# Fitting an antibody to an acidic patch on a YdhG-like protein

Carboxylates are awkward things to bury: they give up water and need hydrogen bonds or countercharges in return. This site on a YdhG-like domain-containing protein from Actinomycetes mixes several with basic and nonpolar side chains, and our binder, an antibody Fv, has to accommodate them all.

The target sequence: MTTIDELVAGLDDERRETATRLCTLLDSALPEASARVYHGHPVWLDEARPVAGFKPFPRYVTFMIWNAEPIDDTSGTLVPGARMSTVKYAAAEEIDEALVRDWLARSAGVRGA

The starting antibody: VH: QVQLVQSGAEVKKPGSSVKVSCKASGGKKALHFISWVRQAPGQGLEWMGWIRDVVDQRNYAQKFQGRVIITADESSNTAYMELNSLKSEDTAVYYCAKYQLLSSSNSDNSGRLIEDIWGQGTMVTVSS VL: DIVLTQTPLSLPVSLGDQASISCRSSQSLLHTSGNDYLHWYLQKPGQSPKLLIYKASNRESGVPDRFSGSGSGTDFTLKISRVEAEDLGVYFCSQDVQHPIATFGAGTKLELK

This is the structural model for those sequences.
């Protein structure tokens, strides 16, 4: 059973930096979530429901937010999908933490409403 | 330190095409998040489009849609902007610029990607 | 398209003067995340533009503290508390609230009387 820490440690330097930044952000933004490797990649869960996570790819890291309805993202950065919205980060500096926190807050409102 | 060096000045006839190069040096993924901006003589700056090479994403300003092609060649560490069907109004200095982290802080939580590093510019003159 | 209107277009000064440049946007640049996606550049004669202020009020590294940015939403101001010779040139505001799409103001030429 691979832990999040073990998975992240196995990444190359650039993806590790991005993944580490996302772990710190998600731990801070979702303090009550349990975090574990879930279906092969890091996921933060509210009880048993996935809330957010990321998946490393060879050249970038895909960030994911699970949502029942589309998140209103006026920045145009977040790509909507059927059960989740995504963004690809090629480097840690691409992560706009205020924007991610806004997305997570909007996702929580949709889920909790 | 990333540096962007552009190809030299060009003189073109109306109806032809120009392809300006922008060679990046001094960093990994230096071609990631390159923007193209032009400046007509005595005028302001006009954004043309950008490329996020690593994630294979491109976006073009509406004004240039269909006439501009922005590409990157990772093997030569060079980005390109090609502008087709040139008109005299396309006479301008063409810049490449890189979006980059603006702070050296390790706790950079703001998402400070902005056009921070600029090439020296390439003058393209379109005249008959 | 978001239009940025700078005033004045020309600002004659004496060295040591305070200078104030306005940028007004046709649409709000304030994202719900709390960021104003408005930036300021200086272009000296014969040079490429250089970033001074990002996200309305943040000075880029190496920019003197005599430069300050303020404002939110649609009205923004760049101030120079004591103009020096190296500050002469054309100042542009820019926005990218709908990233990656960006637009620029027409510029304000700061020049000696």
């Amino acid at each position: 059973m691979t832990t999040i820490d073990e998975l992240v440690a196995g990444l190359d330097d650039e993806r590790r930096e991005t993944a580490t930044r996302l772990c710190t952000l998600l731990d801070s933004a979702l303090p009550e979530a349990s975090a574990r490797v879930y279906h092969g990649h890091p996921v933060w869960l509210d009880e048993a429901r996935p809330v957010a996570g990321f998946k490393p790819f060879p050249r970038y890291v895909t960030f994911m937010i699970w949502n029942a309805e589309p998140i209103d993202d006026t920045s145009g950065t977040l790509v909507p999908g059927a059960r989740m919205s995504t963004v690809k980060y090629a480097a840690a500096e691409e992560i706009d933490e205020a924007l991610v926190r806004d997305w997570l807050a909007r996702s929580a409102g949709v889920r909790g409403a | 330190q990333v540096q962007l060096v552009q190809s030299g000045a060009e003189v073109k006839k109306p109806g032809s095409s120009v392809k300006v190069s922008c060679k990046a040096s001094g960093g990994k993924k230096a071609l990631h998040f390159i923007s193209w901006v032009r400046q007509a003589p005595g005028q302001g700056l006009e954004w043309m489009g950008w490329i996020r090479d690593v994630v294979d994403q491109r976006n073009y300003a509406q004004k240039f849609q269909g006439r501009v092609i922005i590409t990157a060649d990772e093997s030569s560490n060079t980005a390109y902007m090609e502008l087709n069907s040139l008109k005299s109004e396309d006479t301008a200095v063409y810049y490449c610029a890189k979006y980059q982290l603006l702070s050296s802080s390790n706790s950079d939580n703001s998402g400070r990607l902005i056009e921070d590093i600029w090439g020296q510019g390439t003058m393209v003159t379109v005249s008959s | 398209d978001i239009v940025l209107t700078q005033t004045p277009l020309s600002l004659p000064v004496s060295l040591g003067d305070q200078a104030s440049i306005s940028c007004r946007s046709s649409q709000s640049l304030l994202h719900t995340s709390g960021n104003d996606y408005l930036h300021w550049y200086l272009q000296k004669p014969g040079q490429s533009p250089k970033l001074l202020i990002y996200k309305a009020s943040n000075r880029e590294s190496g920019v003197p503290d005599r430069f300050s940015g303020s404002g939110s939403g649609t009205d923004f101001t760049l101030k120079i508390s004591r103009v020096e010779a190296e500050d002469l040139g054309v100042y542009f505001c820019s926005q990218d609230v709908q990233h990656p799409i960006a637009t620029f103001g027409a510029g304000t030429k700061l020049e000696l009387k």

Every structure here is modeled, and every verdict on binding is a prediction, not a measurement. Each variant is compared with the parent, the best design so far. Numbering runs sequentially along each chain, without an antibody numbering scheme.

## Heavy-chain L to N at position 113, light-chain V to S at position 97

Do these substitutions make the antibody stickier? No, it is predicted to be less sticky. Heavy-chain L113 has no lasting target contact, and light-chain V97 only grazes the target's T74 and S75. The variant cannot be placed reliably, and such faint contacts don't explain why. The parent stays.

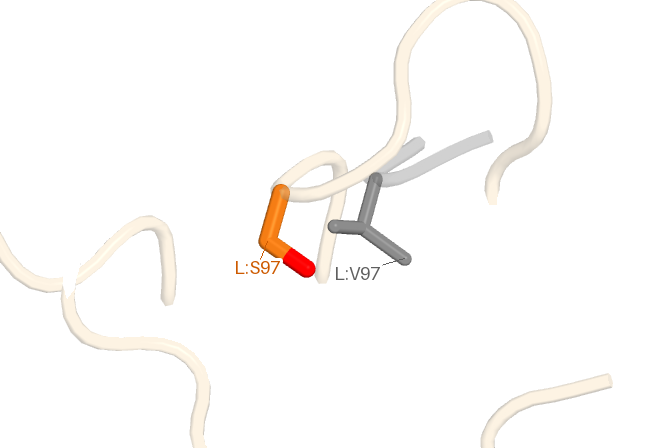
Light-chain V to S at position 97, with old side chains gray, new ones orange and target residues blue, though none is near enough to draw here. In every panel, a dashed line is a polar contact in that particular model; only those that persist from model to model count as bonds in the text.

## Heavy-chain V to P at position 55, L to M at position 113

Is this pair likely to strengthen binding? No, the prediction is far weaker binding, with no dependable pose. In the parent, heavy-chain V55 rests against the target's strand residues Y60 and K88, while position 113 makes no stable contact. Proline may distort CDR-H2, though methionine could contribute. Neither is kept.

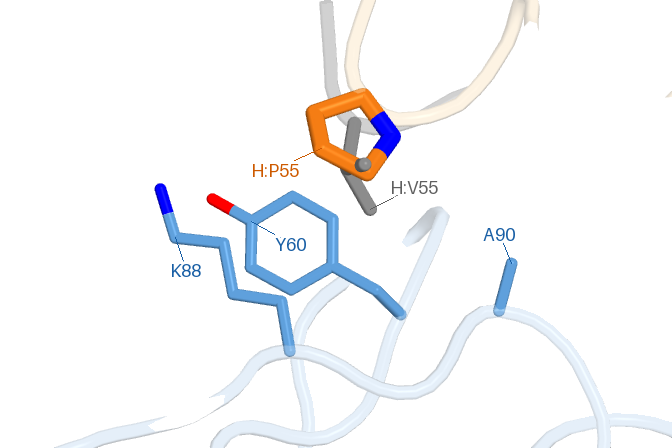
Heavy-chain V to P at position 55, with target Y60, K88 and A90.

## Heavy-chain K to N at position 29, N to G at position 109

Will the target be held less tightly after these changes? No, more tightly, the model predicts. Heavy-chain K29 in CDR-H1 forms a salt bridge with target E14 and a hydrogen bond to the A90 backbone. Asparagine instead bonds to target R59, a partner better suited to a neutral amide than to lysine. In CDR-H3, glycine gives up packing against target E97 but keeps the backbone hydrogen bond. The pair becomes the parent.

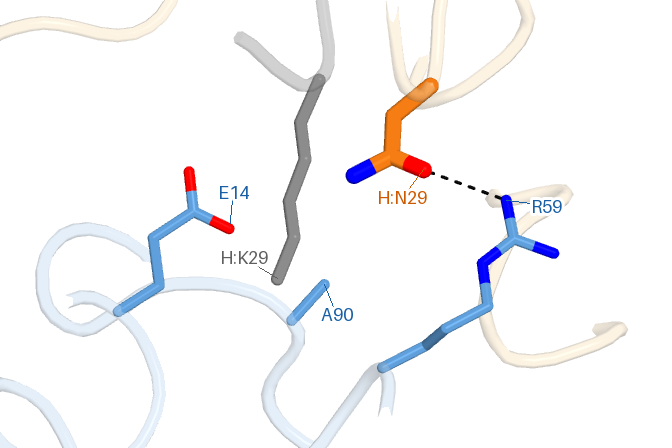
Heavy-chain K to N at position 29, with target E14, R59 and A90.

## Heavy-chain F to Q at position 33, light-chain T to I at position 32

Does this combination make a stickier binder? Yes, the prediction is stickier, with a shifted pose. Heavy-chain F33 merely leans on target E94, whereas glutamine donates a hydrogen bond to it. In CDR-L1, threonine only brushes target A98, while isoleucine settles against A98, L99 and D102. Either the polar match or the added nonpolar contact could explain the gain, and both carry forward.

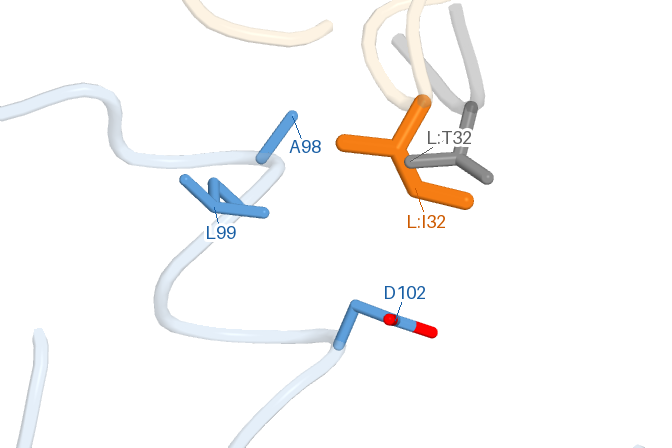
Light-chain T to I at position 32, with target A98, L99 and D102 and the old binder overlaid on the new pose.

## Heavy-chain R to M at position 52, S to M at position 103

Are these methionines likely to strengthen binding? No, they are predicted to weaken it greatly, and no reliable pose emerges. Heavy-chain R52 forms a salt bridge with target E94 and a hydrogen bond to the K88 backbone, and methionine can replace neither. That seems the likelier cause, since heavy-chain S103 only skims target E93. The parent stands.

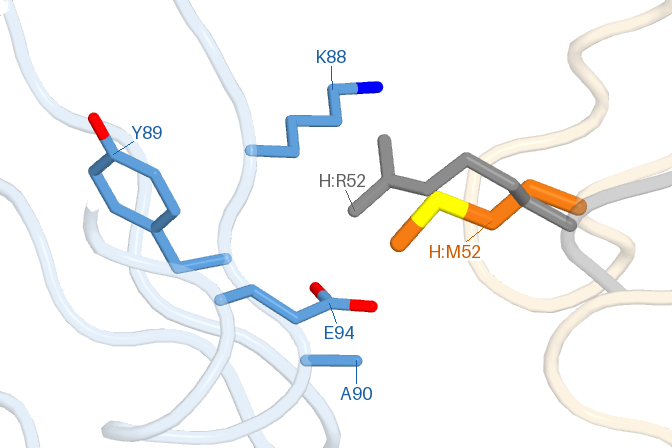
Heavy-chain R to M at position 52, overlaid on the parent's pose, with target K88, A90 and E94.

## Heavy-chain V to Q at position 55, N to H at position 106

Will this pair loosen the hold on the target? Yes, the predicted hold is much looser. Glutamine reaches target V79 and V87 and bonds to the K88 backbone, but loses valine's contact with Y60. The pose shifts, and despite new contacts elsewhere, heavy-chain V54 leaves target R59 and A90 while heavy-chain K28 loses its salt bridge to target E14. Position 106 makes no lasting contact either way. Compact valine may seat the loop better, and the pair is dropped.

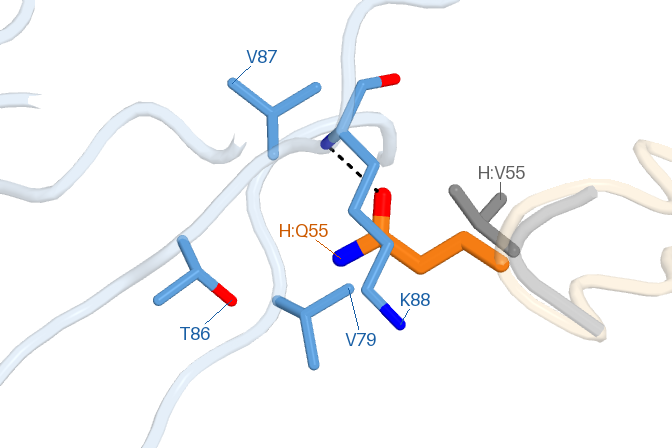
Heavy-chain V to Q at position 55, with target V79, V87 and K88 and the old binder overlaid on the new pose.

## Heavy-chain S to Y at position 105, light-chain H to Y at position 31

Do these tyrosines make the antibody stickier? Yes, stickier in the model. Heavy-chain S105 has no stable partner, but tyrosine reaches the target's helical R21, and aromatic rings often lie well against arginine. Light-chain Y31 preserves histidine's hydrogen bond to target D96 and adds packing against it. Either could supply the gain, and both join the parent.

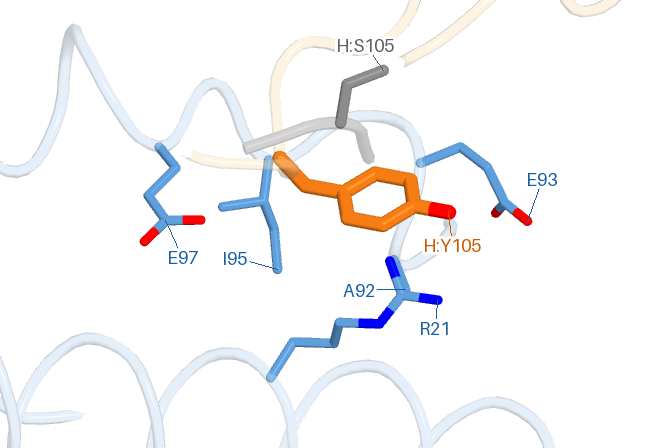
Heavy-chain S to Y at position 105, with target R21, E93 and E97 and the old binder overlaid on the new pose.

## Heavy-chain H to N at position 32, D to S at position 108

Is this variant predicted to bind more strongly? No, it is expected to bind far more weakly. Asparagine retains heavy-chain H32's hydrogen bond to target E94 but loses the ring's contact with A90. Heavy-chain K28 and N29 also release target E14 and R59, and new CDR-H3 contacts apparently fail to compensate. Position 108 has no steady partner before or after. The parent is unchanged.

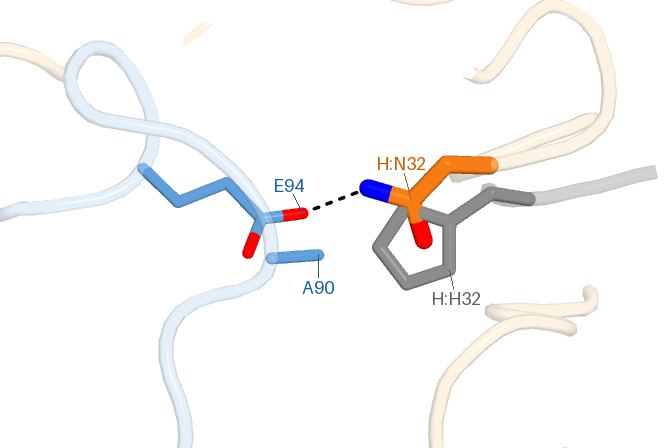
Heavy-chain H to N at position 32, with target A90 and E94.

## Heavy-chain S to I at position 103, S to Y at position 104

Will the target be bound less tightly after this pair? Yes, less tightly, by prediction. Heavy-chain S103 now nestles against target E93, while isoleucine meets D96 instead, in a shifted pose. Tyrosine, replacing an unengaged serine, only grazes target I95, D96 and E97. Nonpolar bulk may suit this acidic stretch poorly, and both serines stay.

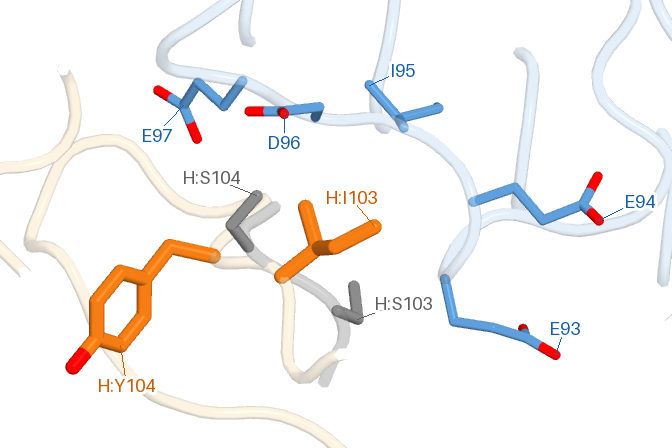
Heavy-chain S to I at position 103 and S to Y at position 104, with target E93 through E97.

## Heavy-chain H to N at position 32, S to G at position 107

Does this pairing make the binder stickier? No, the model makes it far less sticky. Asparagine again keeps the bond to target E94 but loses A90, and heavy-chain N29 again releases target R59. Heavy-chain Q33 also loses packing against target E94, while glycine removes only a glancing contact with E97. Similar losses with different partner substitutions suggest that the histidine ring helps position CDR-H1. The parent remains.

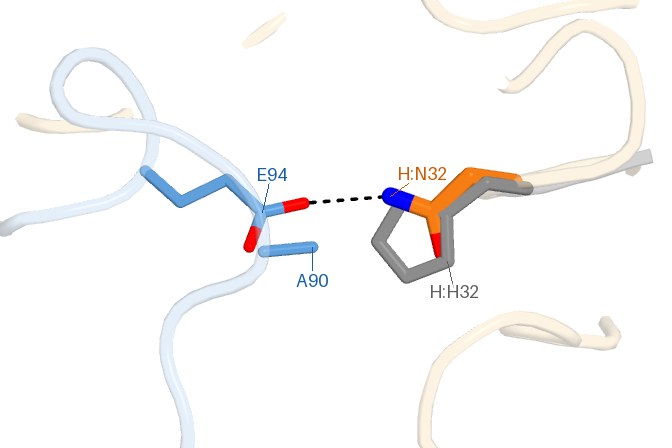
Heavy-chain H to N at position 32, beside target A90 and E94.

## Light-chain I to Y at position 32, S to G at position 33

Are these substitutions likely to strengthen binding? No, they are expected to weaken it sharply. Tyrosine keeps target A98 and bonds to D102, but gives up isoleucine's contact with L99. The pose shifts, and light-chain Y31 abandons target D96 for L99. Position 33 just brushes target A98 in both designs. A bulkier ring or looser backbone may displace CDR-L1, and neither is adopted.

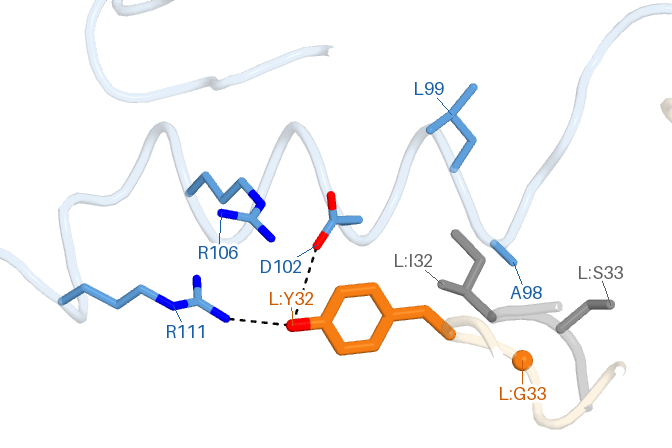
Light-chain I to Y at position 32 and S to G at position 33, with target A98, L99 and D102.

## Heavy-chain R to N at position 52, S to D at position 104

Will these changes loosen the grip? Yes, predicted binding is far weaker, with no trustworthy pose. Asparagine lacks the charge and reach that let heavy-chain R52 span target E94 and the K88 backbone. Aspartate replaces an unengaged serine and may be repelled by the acidic surface. As with methionine, losing arginine is the leading suspect, so the parent stays.

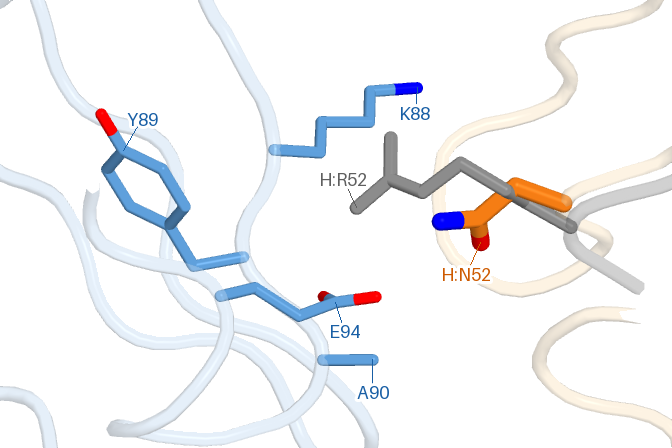
Heavy-chain R to N at position 52, overlaid on the parent's pose, with target K88, A90 and E94.

## Heavy-chain I to T at position 114, light-chain S to T at position 33

Do these threonines make the antibody stickier? No, it is predicted to be less sticky. Heavy-chain position 114 has no lasting target contact with either residue, and light-chain position 33 still only skims target A98. The contacts don't explain the decline, and both are discarded.

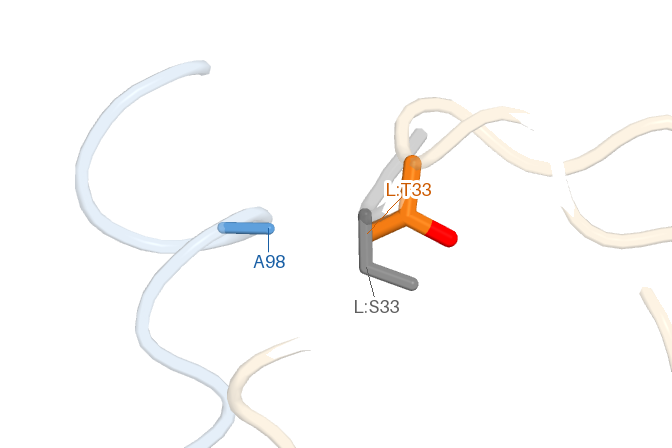
Light-chain S to T at position 33, with target A98.

## Light-chain Y to S at position 31, I to V at position 32

Is this pair likely to strengthen binding? No, it is predicted to weaken it. Serine loses both tyrosine's hydrogen bond and its packing at target D96. Valine touches target D102 in place of isoleucine's nonpolar partners, A98 and L99. The shorter side chains seem to lack the reach, and the parent is retained.

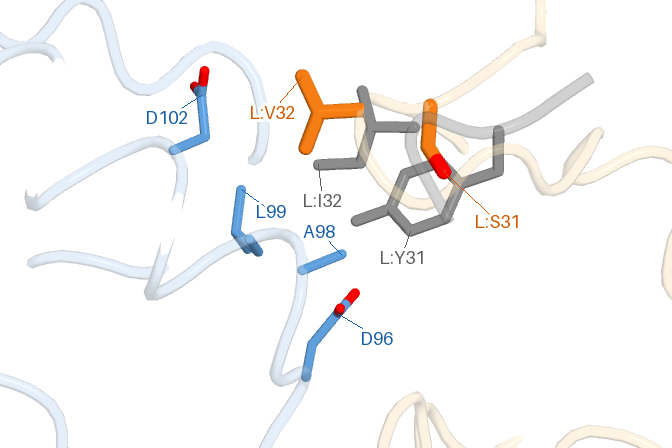
Light-chain Y to S at position 31 and I to V at position 32, with target D96, A98, L99 and D102.

## Heavy-chain N to L at position 29, S to Y at position 103

Will the target be held less tightly after these substitutions? Yes, far less tightly in the model. Leucine cannot make asparagine's hydrogen bond to target R59. Tyrosine extends serine's contact with target E93 to E94, while heavy-chain H32 loses target A90 and E94, and heavy-chain K28 loses target E14. Either substitution could be dislodging CDR-H1, and neither is kept.

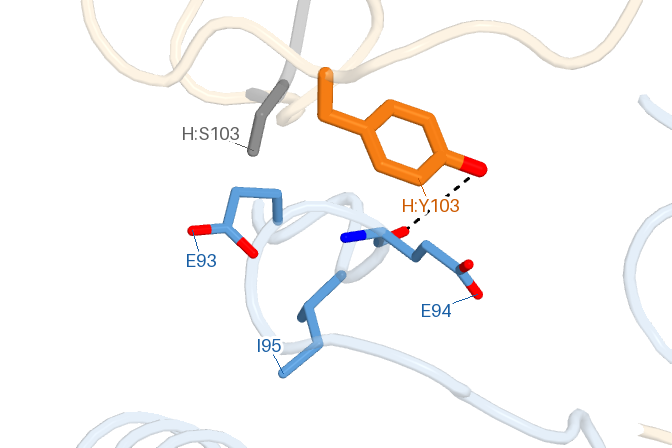
Heavy-chain S to Y at position 103, with target E93, E94 and I95.

## What this target wants

The best design, predicted to bind far better than the start and modeled with a confident interface, is: VH: QVQLVQSGAEVKKPGSSVKVSCKASGGKNALHQISWVRQAPGQGLEWMGWIRDVVDQRNYAQKFQGRVIITADESSNTAYMELNSLKSEDTAVYYCAKYQLLSSYNSDGSGRLIEDIWGQGTMVTVSS VL: DIVLTQTPLSLPVSLGDQASISCRSSQSLLYISGNDYLHWYLQKPGQSPKLLIYKASNRESGVPDRFSGSGSGTDFTLKISRVEAEDLGVYFCSQDVQHPIATFGAGTKLELK

It carries heavy-chain N29, Q33, Y105 and G109, and light-chain Y31 and I32.

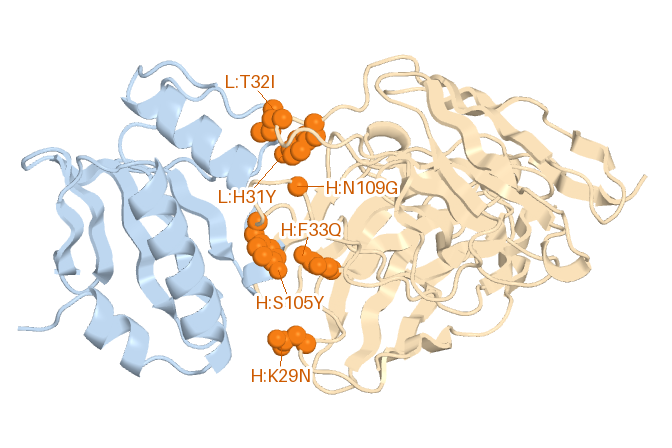
The final complex, with the target pale blue, the binder pale orange and changed side chains as orange spheres.

Because substitutions came in pairs, individual roles remain inferences. The predictions favor surrounding target E94 with hydrogen-bond donors: heavy-chain R52 for charge and reach, Q33 for its amide, and H32, whose ring also covers target A90. Nearby, heavy-chain K28 pairs with target E14, and heavy-chain N29 and framework E74 with target R59.

For packing, they favor compact valines at heavy-chain 54 and 55 against target R59, A90, Y60 and K88, and isoleucine at light-chain 32 against target A98 and L99. Tyrosines suit heavy-chain 105, against target R21, and light-chain 31, against target D96.

They disfavor replacing heavy-chain R52, H32 or V55, enlarging heavy-chain S103, and trading away established CDR-L1 contacts. A new hydrogen bond or a larger side chain tends to be a poor bargain when it pulls neighboring residues off the target.